A lone histidine, the only one in the target, begins a strand that runs toward the C-terminus of PurS, a phosphoribosylformylglycinamidine synthase subunit from Chloroflexota. The binder is an antibody Fv. All structures and binding effects here are model predictions, not experimental findings.

Target: MELNMQIKANIYISLKPSVSDPQGLTISQSLQQLGFNGINSVRAGKYIEVTIESPSMKYAEDEINQMCEKLLANPIIEHYKFDLIASD

Starting design: VH: EVQLQQSGPGLVKPSQTLSLTCAISGDSIRKYRTIWNWIRQSPSRGLEWLGRTILKDEWQNDYAVSVKSRITINPDTSKNQFSLQLNSVTPEDTAVYYCARIDGVIYNGQAVYSTDVWGQGTMVTVSS VL: QAVVTQPASVSGSPGQSITISCTGTSSDVGGYNYISWYQQHPGKAPKLIIYEVSKRASGISYRFSGSKSGNTASLTISGLQAEDEANYYCSSLGDTLSFGGGTKVTVL

Here is the predicted structure of the unmutated complex.
Amino acid sequence: MELNMQIKANIYISLKPSVSDPQGLTISQSLQQLGFNGINSVRAGKYIEVTIESPSMKYAEDEINQMCEKLLANPIIEHYKFDLIASD
Amino acid sequence: EVQLQQSGPGLVKPSQTLSLTCAISGDSIRKYRTIWNWIRQSPSRGLEWLGRTILKDEWQNDYAVSVKSRITINPDTSKNQFSLQLNSVTPEDTAVYYCARIDGVIYNGQAVYSTDVWGQGTMVTVSS
Amino acid sequence: QAVVTQPASVSGSPGQSITISCTGTSSDVGGYNYISWYQQHPGKAPKLIIYEVSKRASGISYRFSGSKSGNTASLTISGLQAEDEANYYCSSLGDTLSFGGGTKVTVL
């Protein structure tokens, strides 16, 4: 019987809608120059995968929340969203 | 991009077992807090929740009181699908059966739930 | 089993606003913010339009809005269009999932 389980967190971090996104604007302009004419907007974000060993899914959820709050996202300008997937 | 594909027979005789399967593509059945449901719909009862399976620390199954004695929902993690078995069916079990995902994610520290993906529906008729 | 009540039908003219109620108890509609609304056209599966009381699902028109007061959740459709003619169901997620009986919307 294993005491810990391996858990993968898929973490999505994006700018709040009201926050300016210079990277997204630059990407949008470059795509238009390449001939993609139907672009209304581009917003850039981060995708981070974290694999941890944890005694429970709830413990893992709490840990991933803390990682997001302390480091992975800037709560002033960003939202974060994640899901957790148990290993076989 | 997430799709739920249902399969199973459309005609079942009274007293037999109704068996349906819901295959998941674009998502994982092992996703924490995600709720995998079976729901049916008939003109007389409208939408009726039958039950769910959910992965927390272990798989937990919850069933509607009306069918609790006859229903089984099983996850199959190796095939990324989940099934419905409804025993001892009667004509009152005639309905369109749906599987549905309620996506459970954490958004800014809070659980967010929605029923955002439904299977295509399977018309099941219980008749001699 | 589900004790969530919706009116059987609501009608309105194109361009008008209509509101569909979903009334339960403090132990379901009143006690949880996991309230959703679904649109269903004939022969199709239900489509999520509102979740968490007032959040629009992806791709859903701003004409659809949701709210809750006490034990009653409401779906409002502004600028009514012919394509809005459908059945609408509310749901409440708690220990179990409860659906309302559905409301047929007719566009006159």

Numbering is sequential along each chain. Binder residues are marked VH or VL, and unmarked ones are the target's.

Initially, CDR-H3 meets the strand from H79 to F82, CDR-H1 follows it from D83 into the tail, and both reach E61 on a neighboring helix. Each candidate is compared with its parent, the best design so far.

Q: Is predicted binding lost with VH Y107P?

A: Yes, it declines sharply. This CDR-H3 tyrosine hydrogen-bonds to H79 and rests against H79 and K81, whereas the candidate cannot be placed reliably. Proline removes the aromatic ring and may also distort the loop.

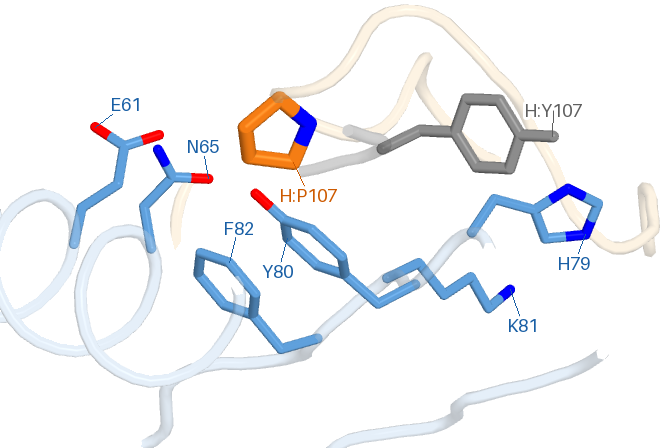
VH Y107P near target H79, Y80 and K81, with the old side chain gray, the new one orange and the target blue. These views use one predicted model apiece and draw its polar contacts as dashes; some don't hold up in repeat predictions, and the text doesn't count them.

Q: True or false: relative to the parent, VH Y32Q is predicted to favor binding.

A: False; it would strongly disfavor it. The CDR-H1 tyrosine lies against M57, E61 and L84 and pairs its backbone with L84. Glutamine yields no dependable arrangement, perhaps because a flexible amide cannot cover that partly hydrophobic patch.

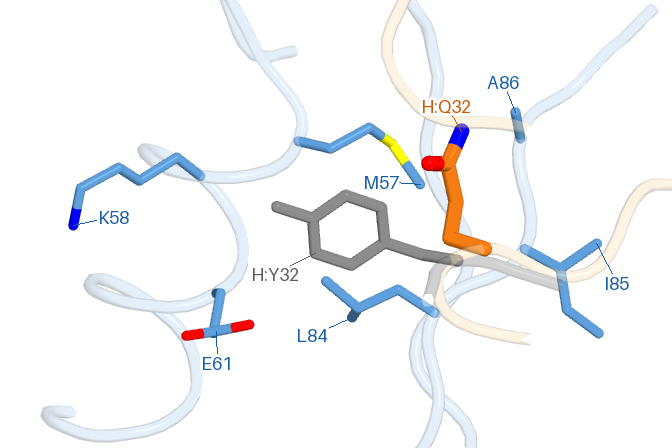
VH Y32Q laid onto the parent's pose, near target M57, E61 and L84.

Q: Say we engineer VH R30A/R33K/I106Y into the binder. Gain, loss, or no real change?

A: A large predicted loss. In the parent, VH R30 and VH R33 form salt bridges with D88 and E61 respectively, while VH I106 nestles against E61 and F82. The candidate's placement is uncertain, and no single substitution can be blamed.

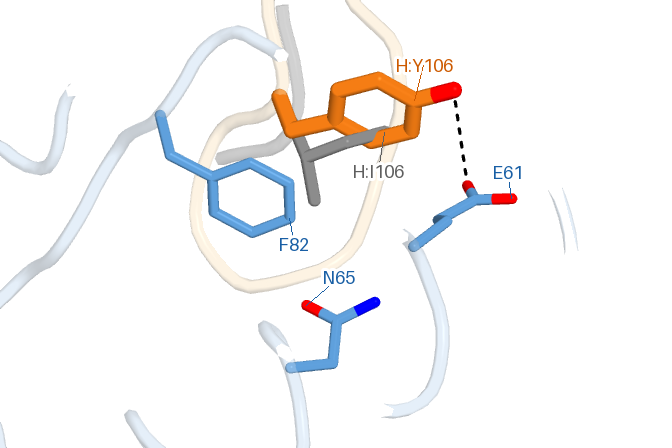
VH I106Y near target E61, N65 and F82.

Q: Is modelled binding lost with VH S28K/Y32R/D57S?

A: Yes, it falls steeply. The original residues touch I85, the M57/E61/L84 patch and the M57 backbone, respectively, but the candidate finds no convincing fit. Losing the tyrosine again is a plausible cause, though it is not isolated here.

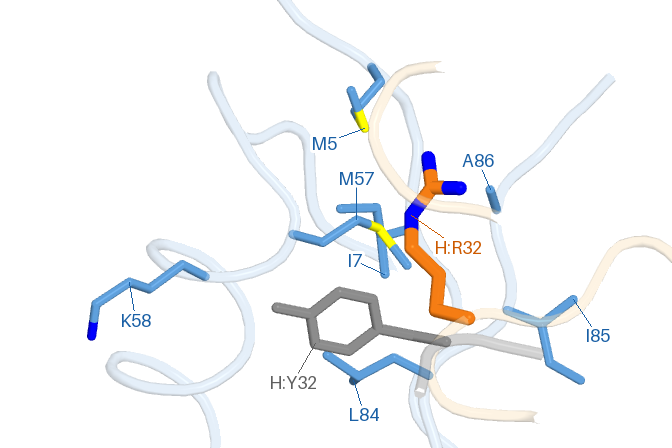
VH Y32R laid onto the parent's pose, near target M57, K58 and L84.

Q: True or false: VH G109D would favor binding in the model.

A: False; it would strongly disfavor it. This CDR-H3 position keeps its backbone hydrogen bond to Y80, and aspartate adds packing and a hydrogen bond with N65. The contacts do not explain the loss.

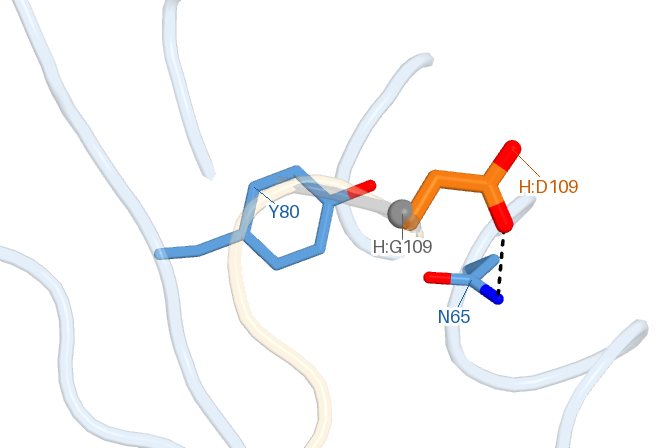
VH G109D near target N65 and Y80.

Q: Say we introduce VH I106V. Gain, loss, or no real change?

A: A predicted gain, making this the parent. Valine retains the packing against E61 and F82 and the backbone pairing with F82, although VH Y107 leaves K81. The smaller branched side chain may fit more easily between helix and strand.

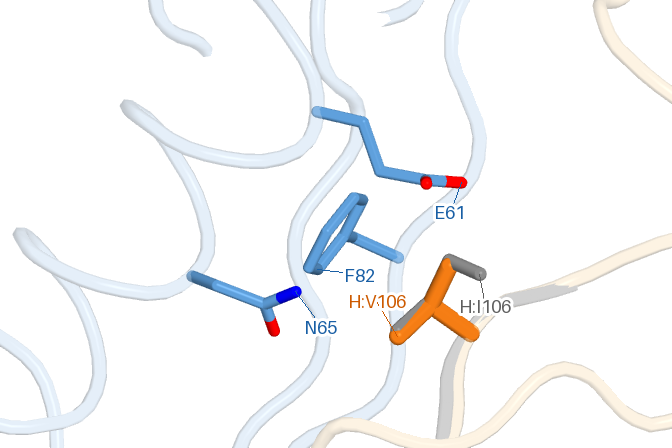
VH I106V near target E61, N65 and F82.

Q: Is predicted binding lost with VH L55V?

A: Yes, it declines. Neither residue at this CDR-H2 position steadily touches the target, yet VH R30 loses its backbone pairing with A86 and VH K31 its salt bridge with D83. Leucine may support CDR-H1.

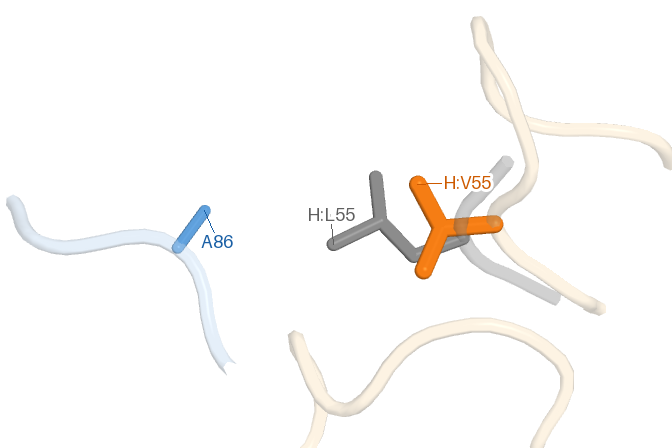
VH L55V with target A86.

Q: True or false: VL L97M is expected to favor binding.

A: False; it would disfavor it. This CDR-L3 position makes no lasting target contact before or after, so the cause is unclear.

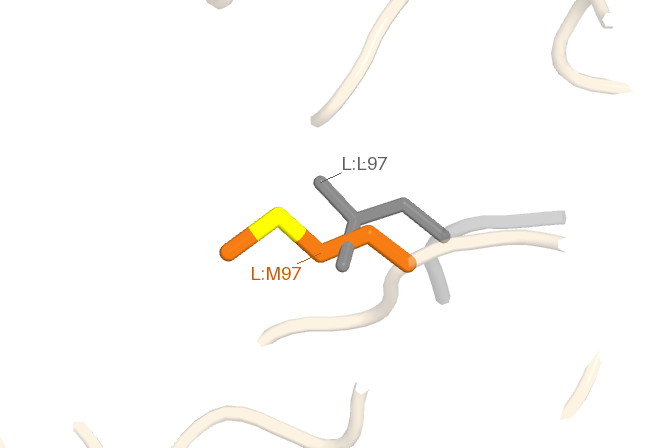
VL L97M, with no target residue close enough to draw.

Q: Say we build in VH D103R. Gain, loss, or no real change?

A: A predicted loss. Where the CDR-H3 aspartate has no steady contact, arginine forms a salt bridge with D83. Elsewhere, VH R30 gains S87 and VH Y107 regains K81, but VH S28 leaves I85 and VH V105 leaves K81. Accommodating arginine may cost more than the bridge repays.

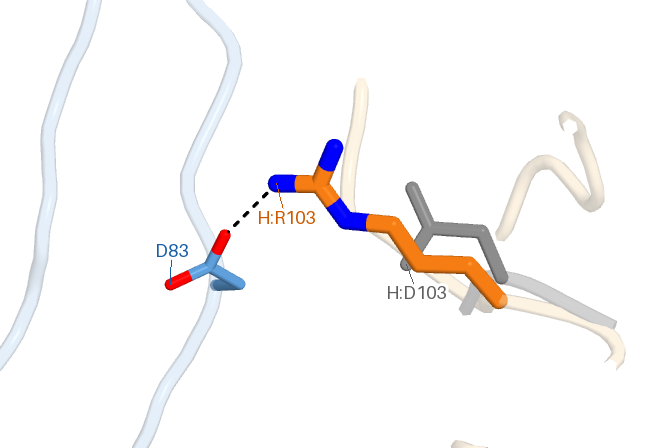
VH D103R near target D83.

Q: Is computed binding lost with VH Y107N?

A: Yes, it weakens. Tyrosine's hydrogen bond and packing with H79 disappear, and asparagine only grazes Y80 and K81, though VH R30 gains a bond to S87. The histidine seems to prefer an aromatic neighbor.

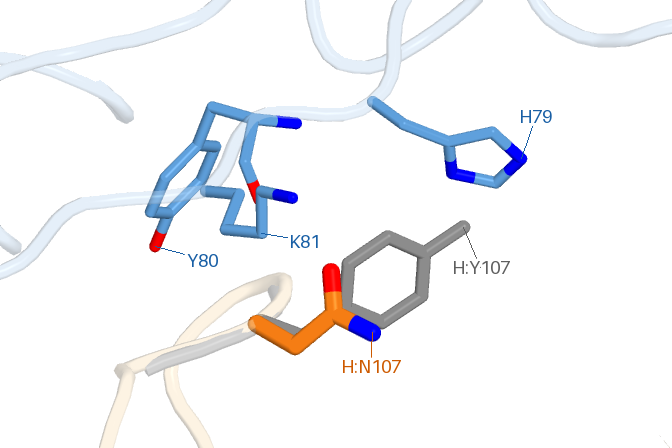
VH Y107N near target H79, Y80 and K81.

Q: True or false: VH V105L would favor binding.

A: False; predicted binding is essentially unaffected. Valine in CDR-H3 leans on K81, while leucine merely brushes K81, F82 and D83, suggesting a tolerant position. The parent stays.

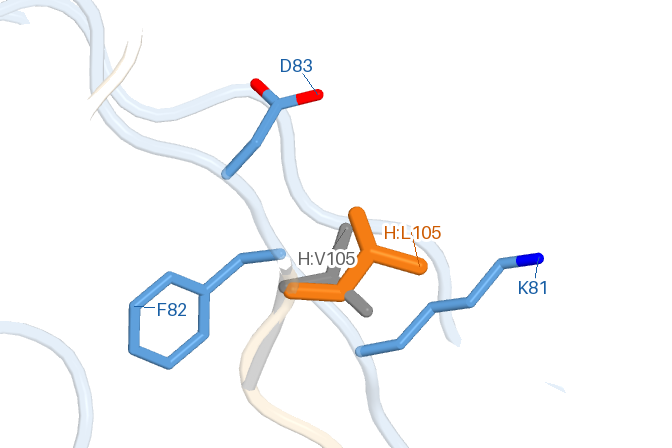
VH V105L near target K81, F82 and D83.

Q: Say we try VH G109T. Gain, loss, or no real change?

A: A modelled loss. The backbone bond to Y80 survives, and threonine adds contact with E69. Since aspartate also adds contacts yet loses, the loop may need a backbone shape that glycine adopts most easily.

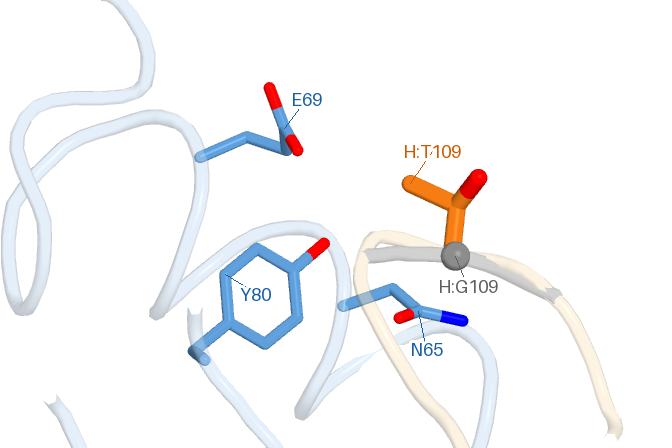
VH G109T near target N65, E69 and Y80.

Q: Is predicted binding lost with VH D103R/V105W/N108D?

A: No, it is roughly preserved, and the parent stays. Arginine adds a salt bridge with D83 but approaches the likewise positive K81. Tryptophan takes over valine's contact with K81, and aspartate keeps asparagine's hydrogen bonds to H79 and the Y80 backbone. Benefits and costs may cancel.

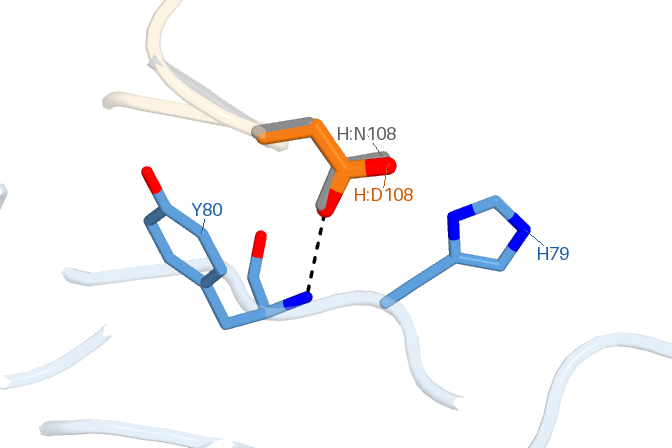
VH N108D near target H79 and Y80.

Q: True or false: VH I102T/V105W/N108D is predicted to favor binding.

A: True, and all three are carried forward. Threonine, like isoleucine, has no steady target contact, and the other two preserve contacts with K81, H79 and Y80. Meanwhile, VH S28 leaves I85 and VH R30 loses its backbone pairing with A86. The contacts do not explain the gain, and no substitution earns sole credit.

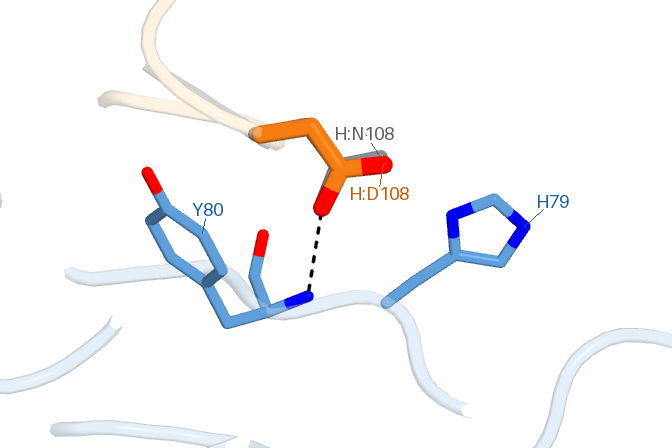
VH N108D beside target H79 and Y80.

Q: Say we add VH D103R to this parent. Gain, loss, or no real change?

A: A predicted loss. The previously unengaged position again bridges to D83 while bringing positive charge near K81. Repulsion may contribute, but arginine also loses earlier without that close approach.

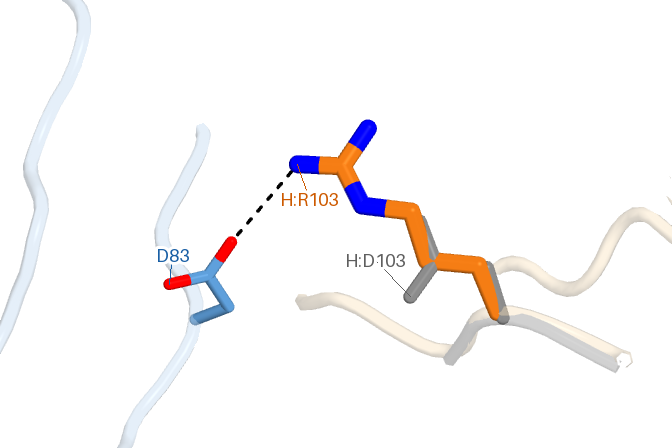
VH D103R beside target D83.

Q: Is modelled binding lost with VH I35G?

A: No, it improves, and this candidate becomes the parent. Neither residue holds a target contact, but VH S28 returns to I85 and VH R30 pairs with the A86 backbone again. Removing bulk may let CDR-H1 settle along the strand.

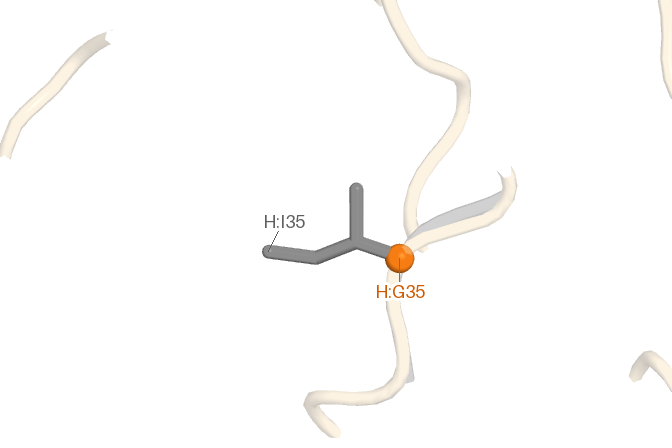
VH I35G, with no target residue close enough to draw.

Q: True or false: VH R30Q would favor binding.

A: False; computed binding is about the same, so the parent stays. Glutamine keeps the backbone pairing with A86, drops the bond to S87 and replaces the D88 salt bridge with a hydrogen bond. The charge appears dispensable.

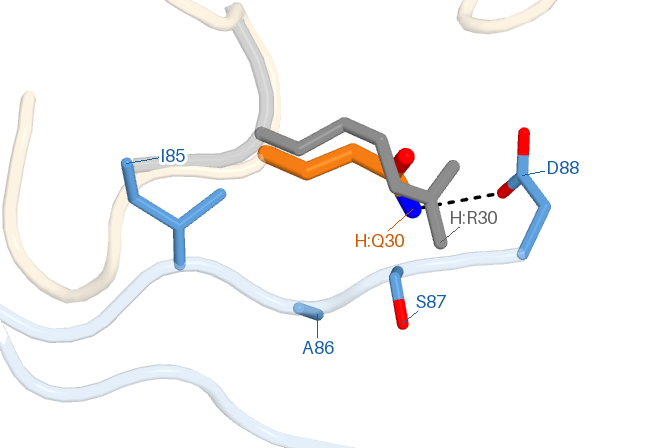
VH R30Q near target A86, S87 and D88.

The best design carries VH I35G/I102T/V105W/I106V/N108D, with VL unchanged. It is predicted to bind far better than the start, through a confidently modelled interface.

Final design: VH: EVQLQQSGPGLVKPSQTLSLTCAISGDSIRKYRTGWNWIRQSPSRGLEWLGRTILKDEWQNDYAVSVKSRITINPDTSKNQFSLQLNSVTPEDTAVYYCARTDGWVYDGQAVYSTDVWGQGTMVTVSS VL: QAVVTQPASVSGSPGQSITISCTGTSSDVGGYNYISWYQQHPGKAPKLIIYEVSKRASGISYRFSGSKSGNTASLTISGLQAEDEANYYCSSLGDTLSFGGGTKVTVL

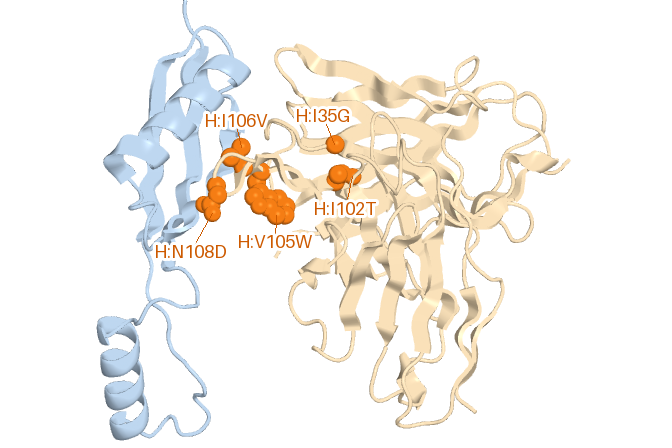
The final complex, with the target pale blue, the binder pale orange and side chains that differ from the start as orange spheres.

The predictions favor a binder that follows the target's strand through backbone hydrogen bonds: VH D108 and VH G109 with Y80, VH V106 with F82, VH Y32 with L84, and VH R30 with A86. They prefer tyrosine at VH 107 against H79, tyrosine at VH 32 over M57, E61 and L84, compact valine at VH 106, and glycine at VH 109. VH K31 and VH R33 complement D83 and E61, though neither is tested alone. VH 30 accepts arginine or glutamine, VH 105 hydrophobic residues of varied size, and VH 108 asparagine or aspartate.

Away from the contacts, the predictions favor glycine at VH 35 and leucine at VH 55 and VL 97. They discourage replacing either interface tyrosine, adding a side chain at VH 109, or placing arginine at VH 103, where even a new salt bridge brings no predicted gain.